User: The target is a MoaD/ThiS family protein from a Candidatus Bathyarchaeota archaeon, or possibly one domain of it: MKVKLKLYGDLKAKANKSEIELSMPKGSKVRDLLFIISKNFNEEFKEALLNSSGKLKPTIIMLVNGRNIDFINKLETQLADGDIISLVPAVFGG

The starting design is a 94-residue minibinder: SEADRLFDRLPGLGPKEIQDTFLLIIEALYRMDIEEGERVLRKARGRFRRLLRHMRRREGRRFSEDEIRKLEGRMDIVIEMMRDALDDKREKAQ

This is the structural model for those sequences.
């Protein structure tokens, strides 16, 4: 299956892209996406997005098709073919 | 529409609540008809300009210069996210 990462704010600069398409096994979850990111991207981008444990930093908001994963199932949120995953730095409260 | 109601709430909110409401607007756009979403997007810049004027002139509900600057930068990102959401919906509709 394929998903699109959409990057906003400083994340675009750190990745040198606004959009990244990823292939992953059917049935993959957000946790599997974070693992792929930890293995396949430059250190500056990974450090902006992930903590040392490979988990999403609390200063980053992740939306799946516009919906915050905190209101779905967090790391266990199921991904589907064609999903749009938006990564947005928080401005306040982070 | 849901998005219009969310925009109308913005002047009465504090900085963190404004940021949270921006994300709810994005979520609402993913649920809207493309035509209605384009109408909302066309009005968004004018609504943001009015909100900025409101924040700069509010007696008794003060925003710091830093808070206004951060929210102004976020508004540009929100416009970008709204455009991307509608483009994604158009792509799926073929």
């Amino acid at each position: 299956m394929k998903v699109k990462l959409k990057l906003y704010g400083d994340l675009k600069a750190k990745a040198n892209k606004s959009e990244i398409e990823l292939s992953m096994p059917k049935g993959s979850k957000v946790r599997d996406l974070l693992f792929i990111i930890s293995k396949n991207f430059n250190e500056e981008f990974k450090e902006a997005l992930l903590n040392s444990s490979g988990k999403l930093k609390p200063t980053i908001i992740m939306l799946v098709n516009g919906r915050n994963i905190d209101f779905i199932n967090k790391l266990e949120t199921q991904l589907a073919d064609g999903d749009i995953i938006s990564l947005v730095p928080a401005v306040f409260g982070g | 529409s849901e998005a219009d109601r969310l925009f109308d709430r913005l002047p009465g909110l504090g900085p963190k609540e404004i940021q949270d409401t921006f994300l709810l607007i994005i979520e609402a756009l993913y649920r809207m008809d493309i035509e209605e979403g384009e109408r909302v997007l066309r009005k968004a810049r004018g609504r943001f300009r009015r909100l900025l004027r409101h924040m700069r002139r509010r007696e008794g509900r003060r925003f710091s210069e830093d808070e206004i600057r951060k929210l102004e930068g976020r508004m540009d990102i929100v416009i970008e996210m709204m455009r991307d959401a509608l483009d994604d919906k158009r792509e799926k509709a073929q």

Where do they meet?

Model: The target offers a strand surface carrying Lys4, Lys6, Tyr8, Ile61, Ile84 and Val88, a loop at Asn65 to Arg67, and a tail containing Val91 and Phe92. The binder's helix 2 lies along Ile61 and the loop, helix 4 crosses Tyr8 and the lysines, and both meet the tail. All structures and binding outcomes here are computed, not measured. Each round is compared with the baseline, the best design so far.

User: What does p.Met81Glu+p.Asp88Arg do?

Model: It is predicted to bind far worse, so the starting design remains the baseline. In helix 4, Met81 packs against the target's Tyr8 and Val88, whereas Glu81 hydrogen-bonds to Tyr8 and Ser86. Arg88 trades a salt bridge with the target's Lys6 for one with Asp83, plus hydrogen bonds. These new bonds may not repay burying a charge and putting arginine near lysines.

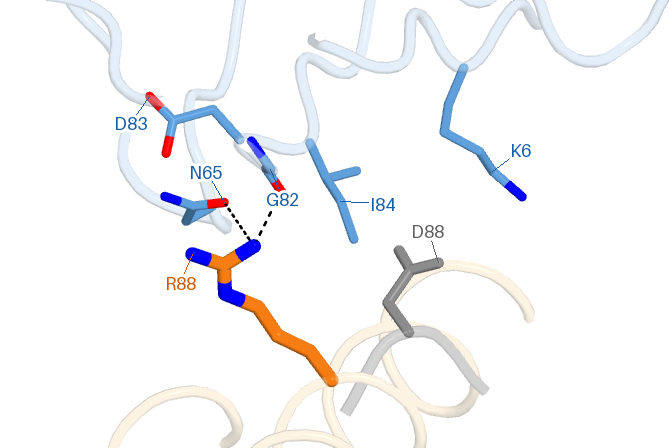
The p.Asp88Arg site near the target's Lys6, Asn65 and Asp83, with the old side chain gray, the new one orange and target residues blue. The close-ups each come from a single predicted structure, whose polar contacts are dashed; some don't hold up in repeat predictions, and the text doesn't count them.

User: And p.Glu27Asp+p.Ser64Thr?

Model: This pair is predicted to bind better and becomes the baseline. Asp27, in helix 2, keeps the packing against the target's Gly66 and Arg67 and adds a salt bridge to Arg67. The shorter acid plausibly places its charge better. Loop position 64 has no lasting target contact either way, though its contribution cannot be separated.

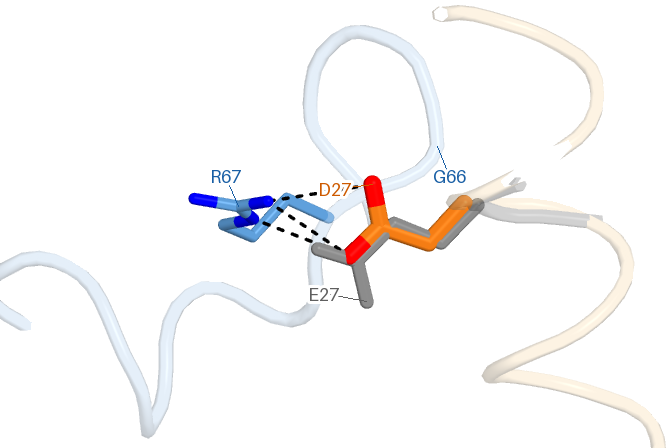
The p.Glu27Asp site beside the target's Gly66 and Arg67.

User: How does p.Arg74Met+p.Asp87Glu fare?

Model: Predicted binding is better, and both mutations join the baseline. Arg74, in helix 4, hydrogen-bonds to the backbone of the target's Pro89 and rests on Val91, while Met74 only grazes Val88 and Val91. Position 87 stays off the target. The contacts do not explain the gain, although an uncharged side chain may suit these valines.

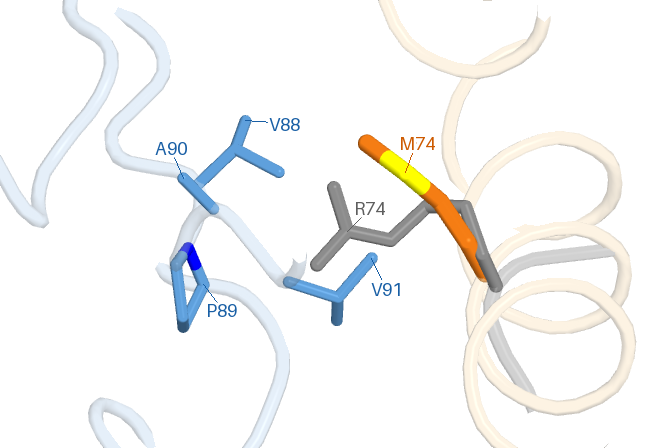
The p.Arg74Met site with target residues Val88 to Val91.

User: What about p.Met81Phe+p.Asp84Ile?

Model: The pair is predicted to bind far worse and is dropped. Phe81 reaches the target's Leu63 and Ser86 as well as Tyr8 and Val88. The binder's new Ile84, however, loses aspartate's hydrogen bond to Tyr8 and meets Asn65 instead. The pose shifts, taking the binder's Tyr30 off Asn65 and Gly66. The ring's bulk, the missing bond or both could be responsible.

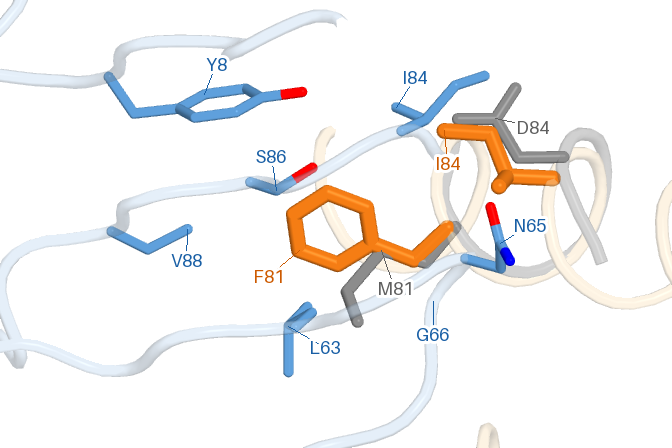
The p.Met81Phe+p.Asp84Ile sites near the target's Tyr8, Leu63, Asn65 and Val88, with the old binder laid onto the new pose.

User: What happens with p.Tyr30Gln+p.Glu80Asp?

Model: Binding is predicted to be worse, and the baseline stays. Tyr30, in helix 2, covers the target's Asn65, Gly66 and Ile84, but glutamine misses Ile84, and the binder's Asp27 loses Gly66. Asp80 preserves both the packing on the target's Tyr8 and the salt bridge with Lys12, so the lost ring is the likelier cause.

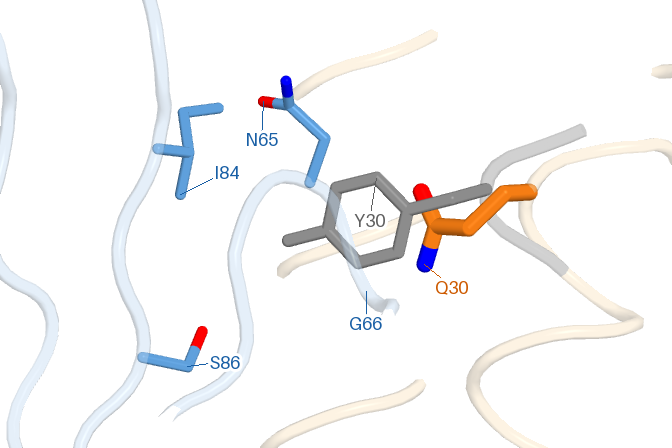
The p.Tyr30Gln site with the target's Asn65, Gly66, Ile84 and Ser86.

User: And p.Gln19Asn+p.Tyr30Glu?

Model: This is predicted to bind far worse and is set aside. Gln19, in helix 2, hydrogen-bonds to the backbone of the target's Val91 and Phe92. Asparagine, one carbon shorter, keeps only packing on Phe92, apparently unable to reach that backbone. Glu30 also loses the target's Ile84, and the binder's Asp27 packs less against the loop.

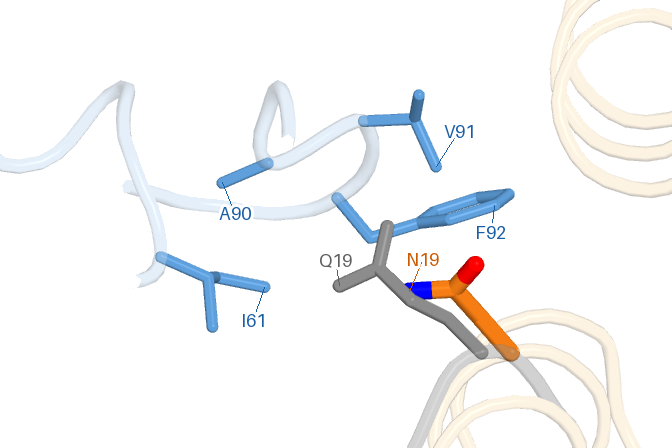
The p.Gln19Asn site with the target's Ile61, Ala90, Val91 and Phe92.

User: What does p.Gly12Ser+p.Arg90Leu change?

Model: Predicted binding is about the same, so neither is kept. Position 12 in helix 1 and position 90 in helix 4 have no steady hold on the target, before or after. The binder's Lys16 comes off the target's Phe92 at no evident cost.

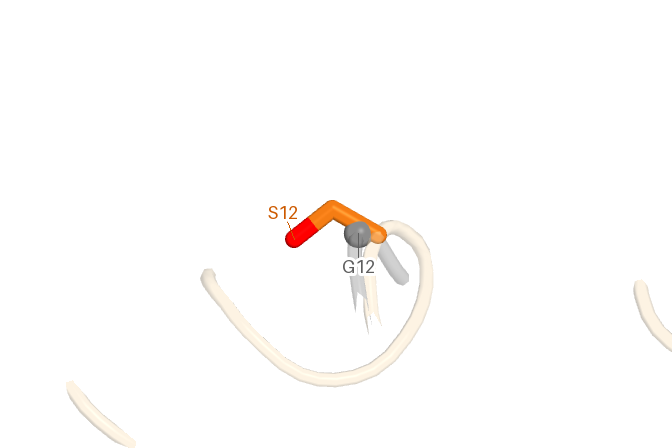
The p.Gly12Ser site, with no target residue close enough to draw.

User: How about p.Arg53Glu+p.Glu67Asp?

Model: It is predicted to bind about equally well, leaving the baseline in place. The charge reversal in helix 3 involves no lasting target contact. Asp67, in helix 4, lies against the target's Phe92 just as glutamate does, so the extra length seems unnecessary.

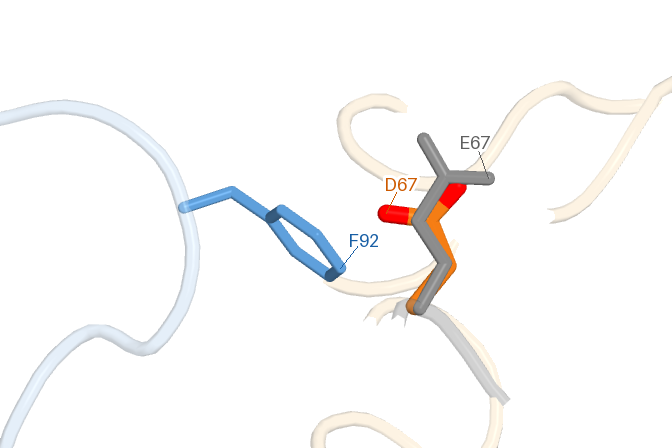
The p.Glu67Asp site beside the target's Phe92.

User: And p.Glu67Asp+p.Asp88Glu?

Model: No real change in binding is predicted, and the baseline holds. Asp67 again meets the target's Phe92. In the baseline, Asp88 forms salt bridges with the target's Lys4 and Lys6. Glu88 keeps the Lys4 bridge and packing on Ile84, but loses Lys6 and approaches the target's like-charged Glu19. Either acid appears adequate here.

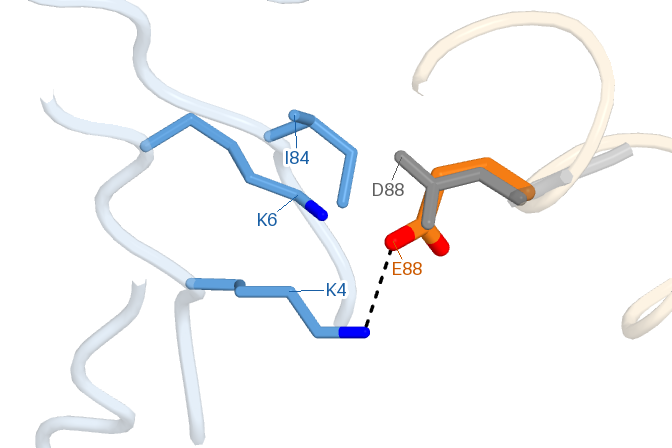
The p.Asp88Glu site with the target's Lys4, Lys6 and Ile84.

User: What comes of p.Glu59Leu+p.Glu67Asp?

Model: Predicted binding stays level, so the pair is not adopted. Position 59 sits in a binder loop, where leucine finds no steady target partner, and Asp67 preserves the contact with the target's Phe92.

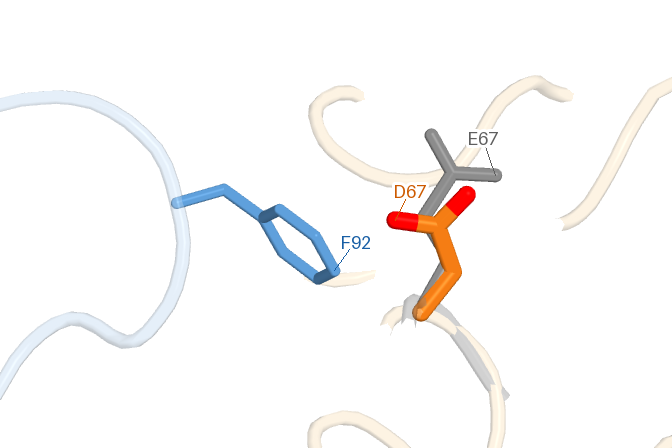
The p.Glu67Asp site and the target's Phe92.

User: What about p.Asp76Gly+p.Asp88Glu?

Model: The design is predicted to bind much like the baseline, which stays. Position 76 does not engage the target, and glycine there shows no cost, although it generally destabilizes helices. Glu88 again bridges to the target's Lys4, while the binder's Asp84 picks up a salt bridge with Lys6, perhaps compensating.

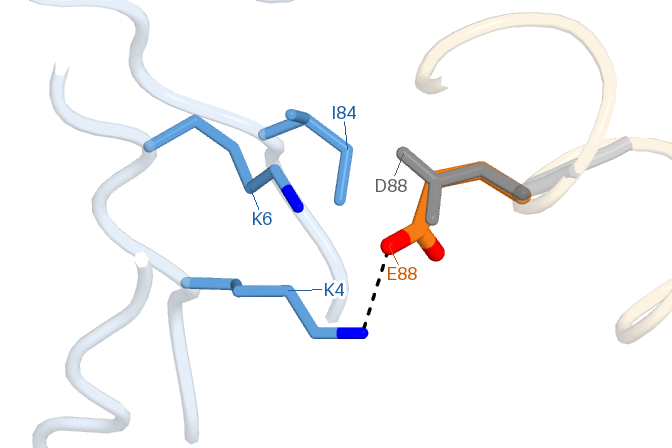
The p.Asp88Glu site near the target's Lys4, Lys6 and Ile84.

User: How does p.Leu71Thr+p.Met81Ile do?

Model: It is predicted to bind about the same and is not carried forward. Thr71, in helix 4, only brushes the target's Phe92, where leucine packs. Ile81 keeps the target's Tyr8 but loses Val88. Meanwhile, the binder's Met74 settles against Val88 and its Ile26 against Leu63, so neighboring hydrophobic residues may make up the difference.

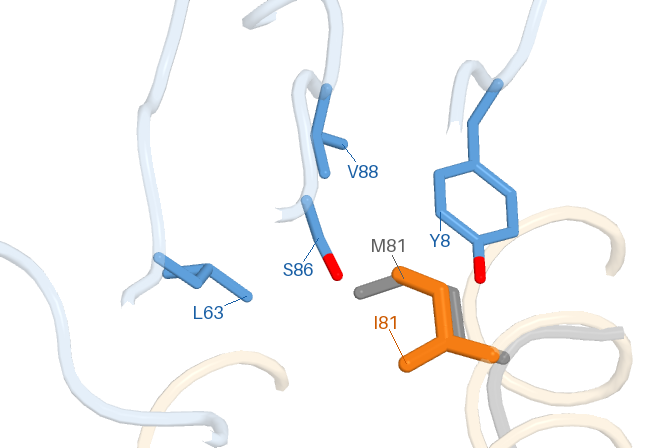
The p.Met81Ile site with the target's Tyr8, Leu63, Ser86 and Val88.

User: And p.Tyr30Phe+p.Glu67Asp?

Model: Binding is predicted to be essentially unchanged, and the baseline remains. Phe30 covers the target's Asn65, Gly66 and Ile84 as tyrosine does, and Asp67 stays on Phe92. Set beside the glutamine and glutamate variants, this suggests that the ring matters at position 30 and the hydroxyl is dispensable.

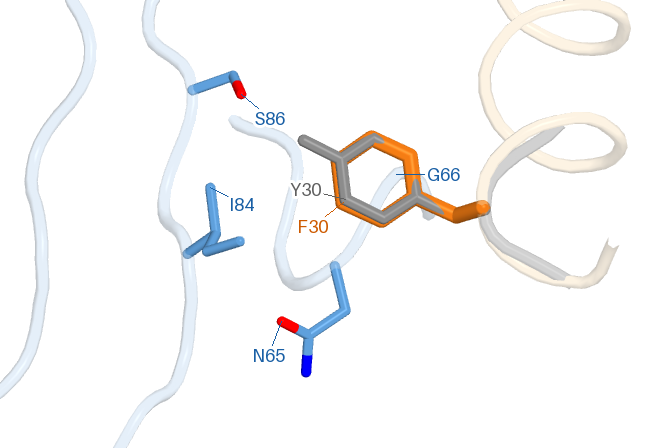
The p.Tyr30Phe site with the target's Asn65, Gly66, Ile84 and Ser86.

User: What does p.Tyr30Phe+p.Lys70Arg give?

Model: Predicted binding is comparable, so neither is retained. Phe30 again preserves the ring's contacts. Arg70, in helix 4, keeps lysine's packing on the target's Val91 and Phe92 and adds a hydrogen bond to the Val91 backbone. That bond brings no apparent gain, perhaps because water can satisfy the same backbone.

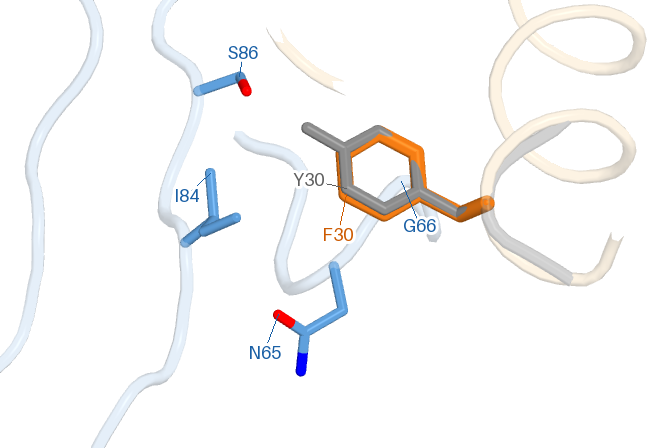
The p.Tyr30Phe site against the target's Asn65, Gly66 and Ile84.

User: What happens with p.Lys16Met+p.Leu23Tyr?

Model: These helix 2 mutations are predicted to bind worse and are discarded. Lys16 lies on the target's Phe92, while methionine only skims Phe92 and Gly93. Tyr23 keeps leucine's contact with the target's Ile61 and adds Val88. The Lys16 contact disappears harmlessly with p.Gly12Ser+p.Arg90Leu, so a bulky, polar-tipped ring in a hydrophobic spot is the stronger suspect, though it is not isolated.

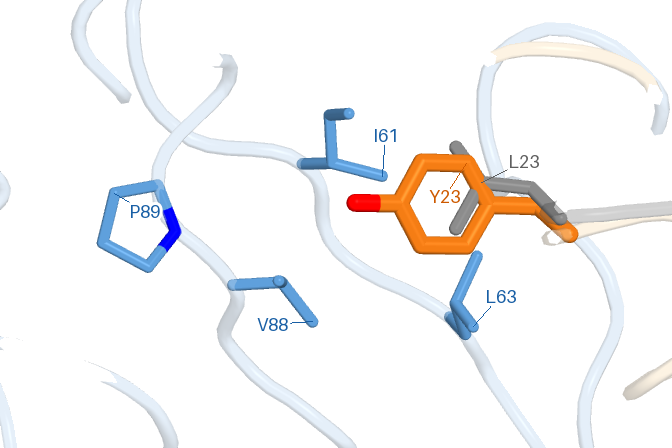
The p.Leu23Tyr site with the target's Ile61, Leu63, Val88 and Pro89.

User: And p.Gln19Tyr+p.Leu71Arg?

Model: Far worse binding is predicted, so the baseline stands. Tyr19 packs on the target's Ile61 and Ala90 and hydrogen-bonds to the Pro89 backbone, but gives up glutamine's bonds to Val91 and Phe92. Arg71 loses the target's Phe92, as do the binder's Pro15 and Glu67. The grip on the tail seems to loosen, and either mutation could contribute.

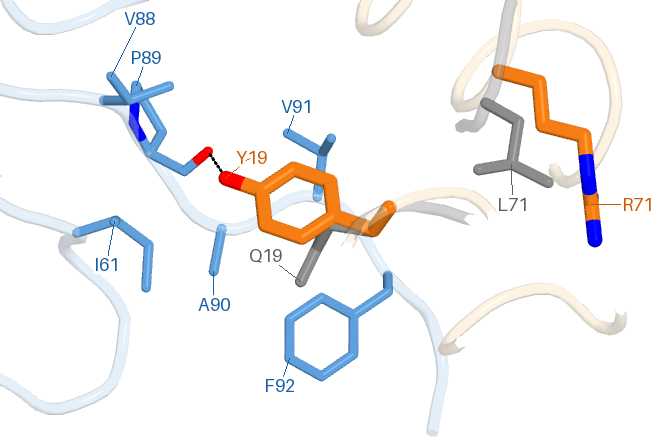
The p.Gln19Tyr+p.Leu71Arg sites with the target's Ile61 and Val88 to Phe92.

User: How does p.Glu67Ile+p.Glu91Gly turn out?

Model: It is predicted to bind far worse and is rejected. Ile67 still packs on the target's Phe92, although the binder's Lys16 no longer does. Gly91, late in helix 4, loses only a faint contact with the target's Lys4. These small changes do not explain so large a drop. Losing negative charge or weakening the helix are possible reasons.

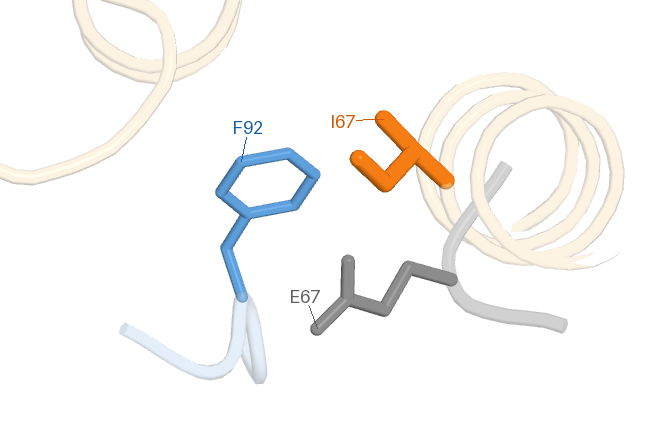
The p.Glu67Ile site beside the target's Phe92, with the old binder laid onto the new pose.

User: Which design is best overall?

Model: The one carrying p.Glu27Asp+p.Ser64Thr+p.Arg74Met+p.Asp87Glu, which is predicted to bind far better than the start, with a confidently modelled interface: SEADRLFDRLPGLGPKEIQDTFLLIIDALYRMDIEEGERVLRKARGRFRRLLRHMRRREGRRFTEDEIRKLEGMMDIVIEMMRDALEDKREKAQ

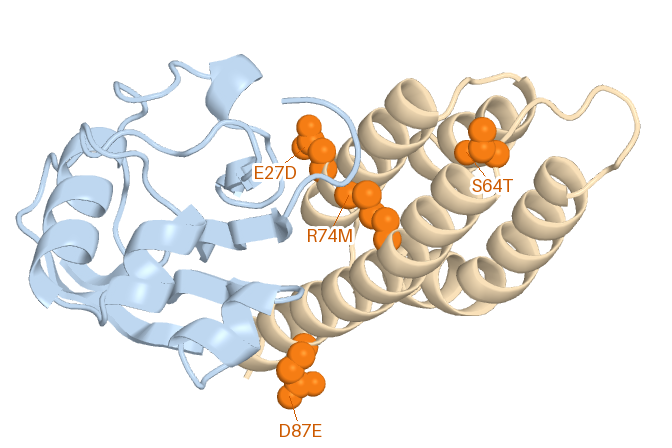
The whole final complex, with the target pale blue, the binder pale orange and side chains that differ from the start as orange spheres.

User: What does this target want from a binder?

Model: The mutations come in pairs, so single-position preferences are inferences. At the target's tail, the predictions favor Gln19 bonding to the Val91 and Phe92 backbone, with binder positions 15, 67, 70 and 71 packed around Phe92. Either acid serves at 67, lysine or arginine at 70, and leucine or threonine at 71. Methionine at 74 belongs to an improving pair.

At the target's loop, they favor Asp27 pairing with Arg67 and an aromatic ring at 30 reaching across to Ile84. On the strands, they favor moderately sized hydrophobic residues: Leu23 against Ile61, and methionine or isoleucine at 81 against Tyr8. Acids complete helix 4, with position 80 facing the target's Lys12, Asp84 bonding to Tyr8, and position 88 meeting Lys4 and Lys6.

The predictions disfavor pairs that replace Gln19, remove the ring at 30, put bulky rings at 23 or 81, or add charge at 71 or 81. They also disfavor pairs that strip the acids from 84 or 88, or from 67 and 91 together.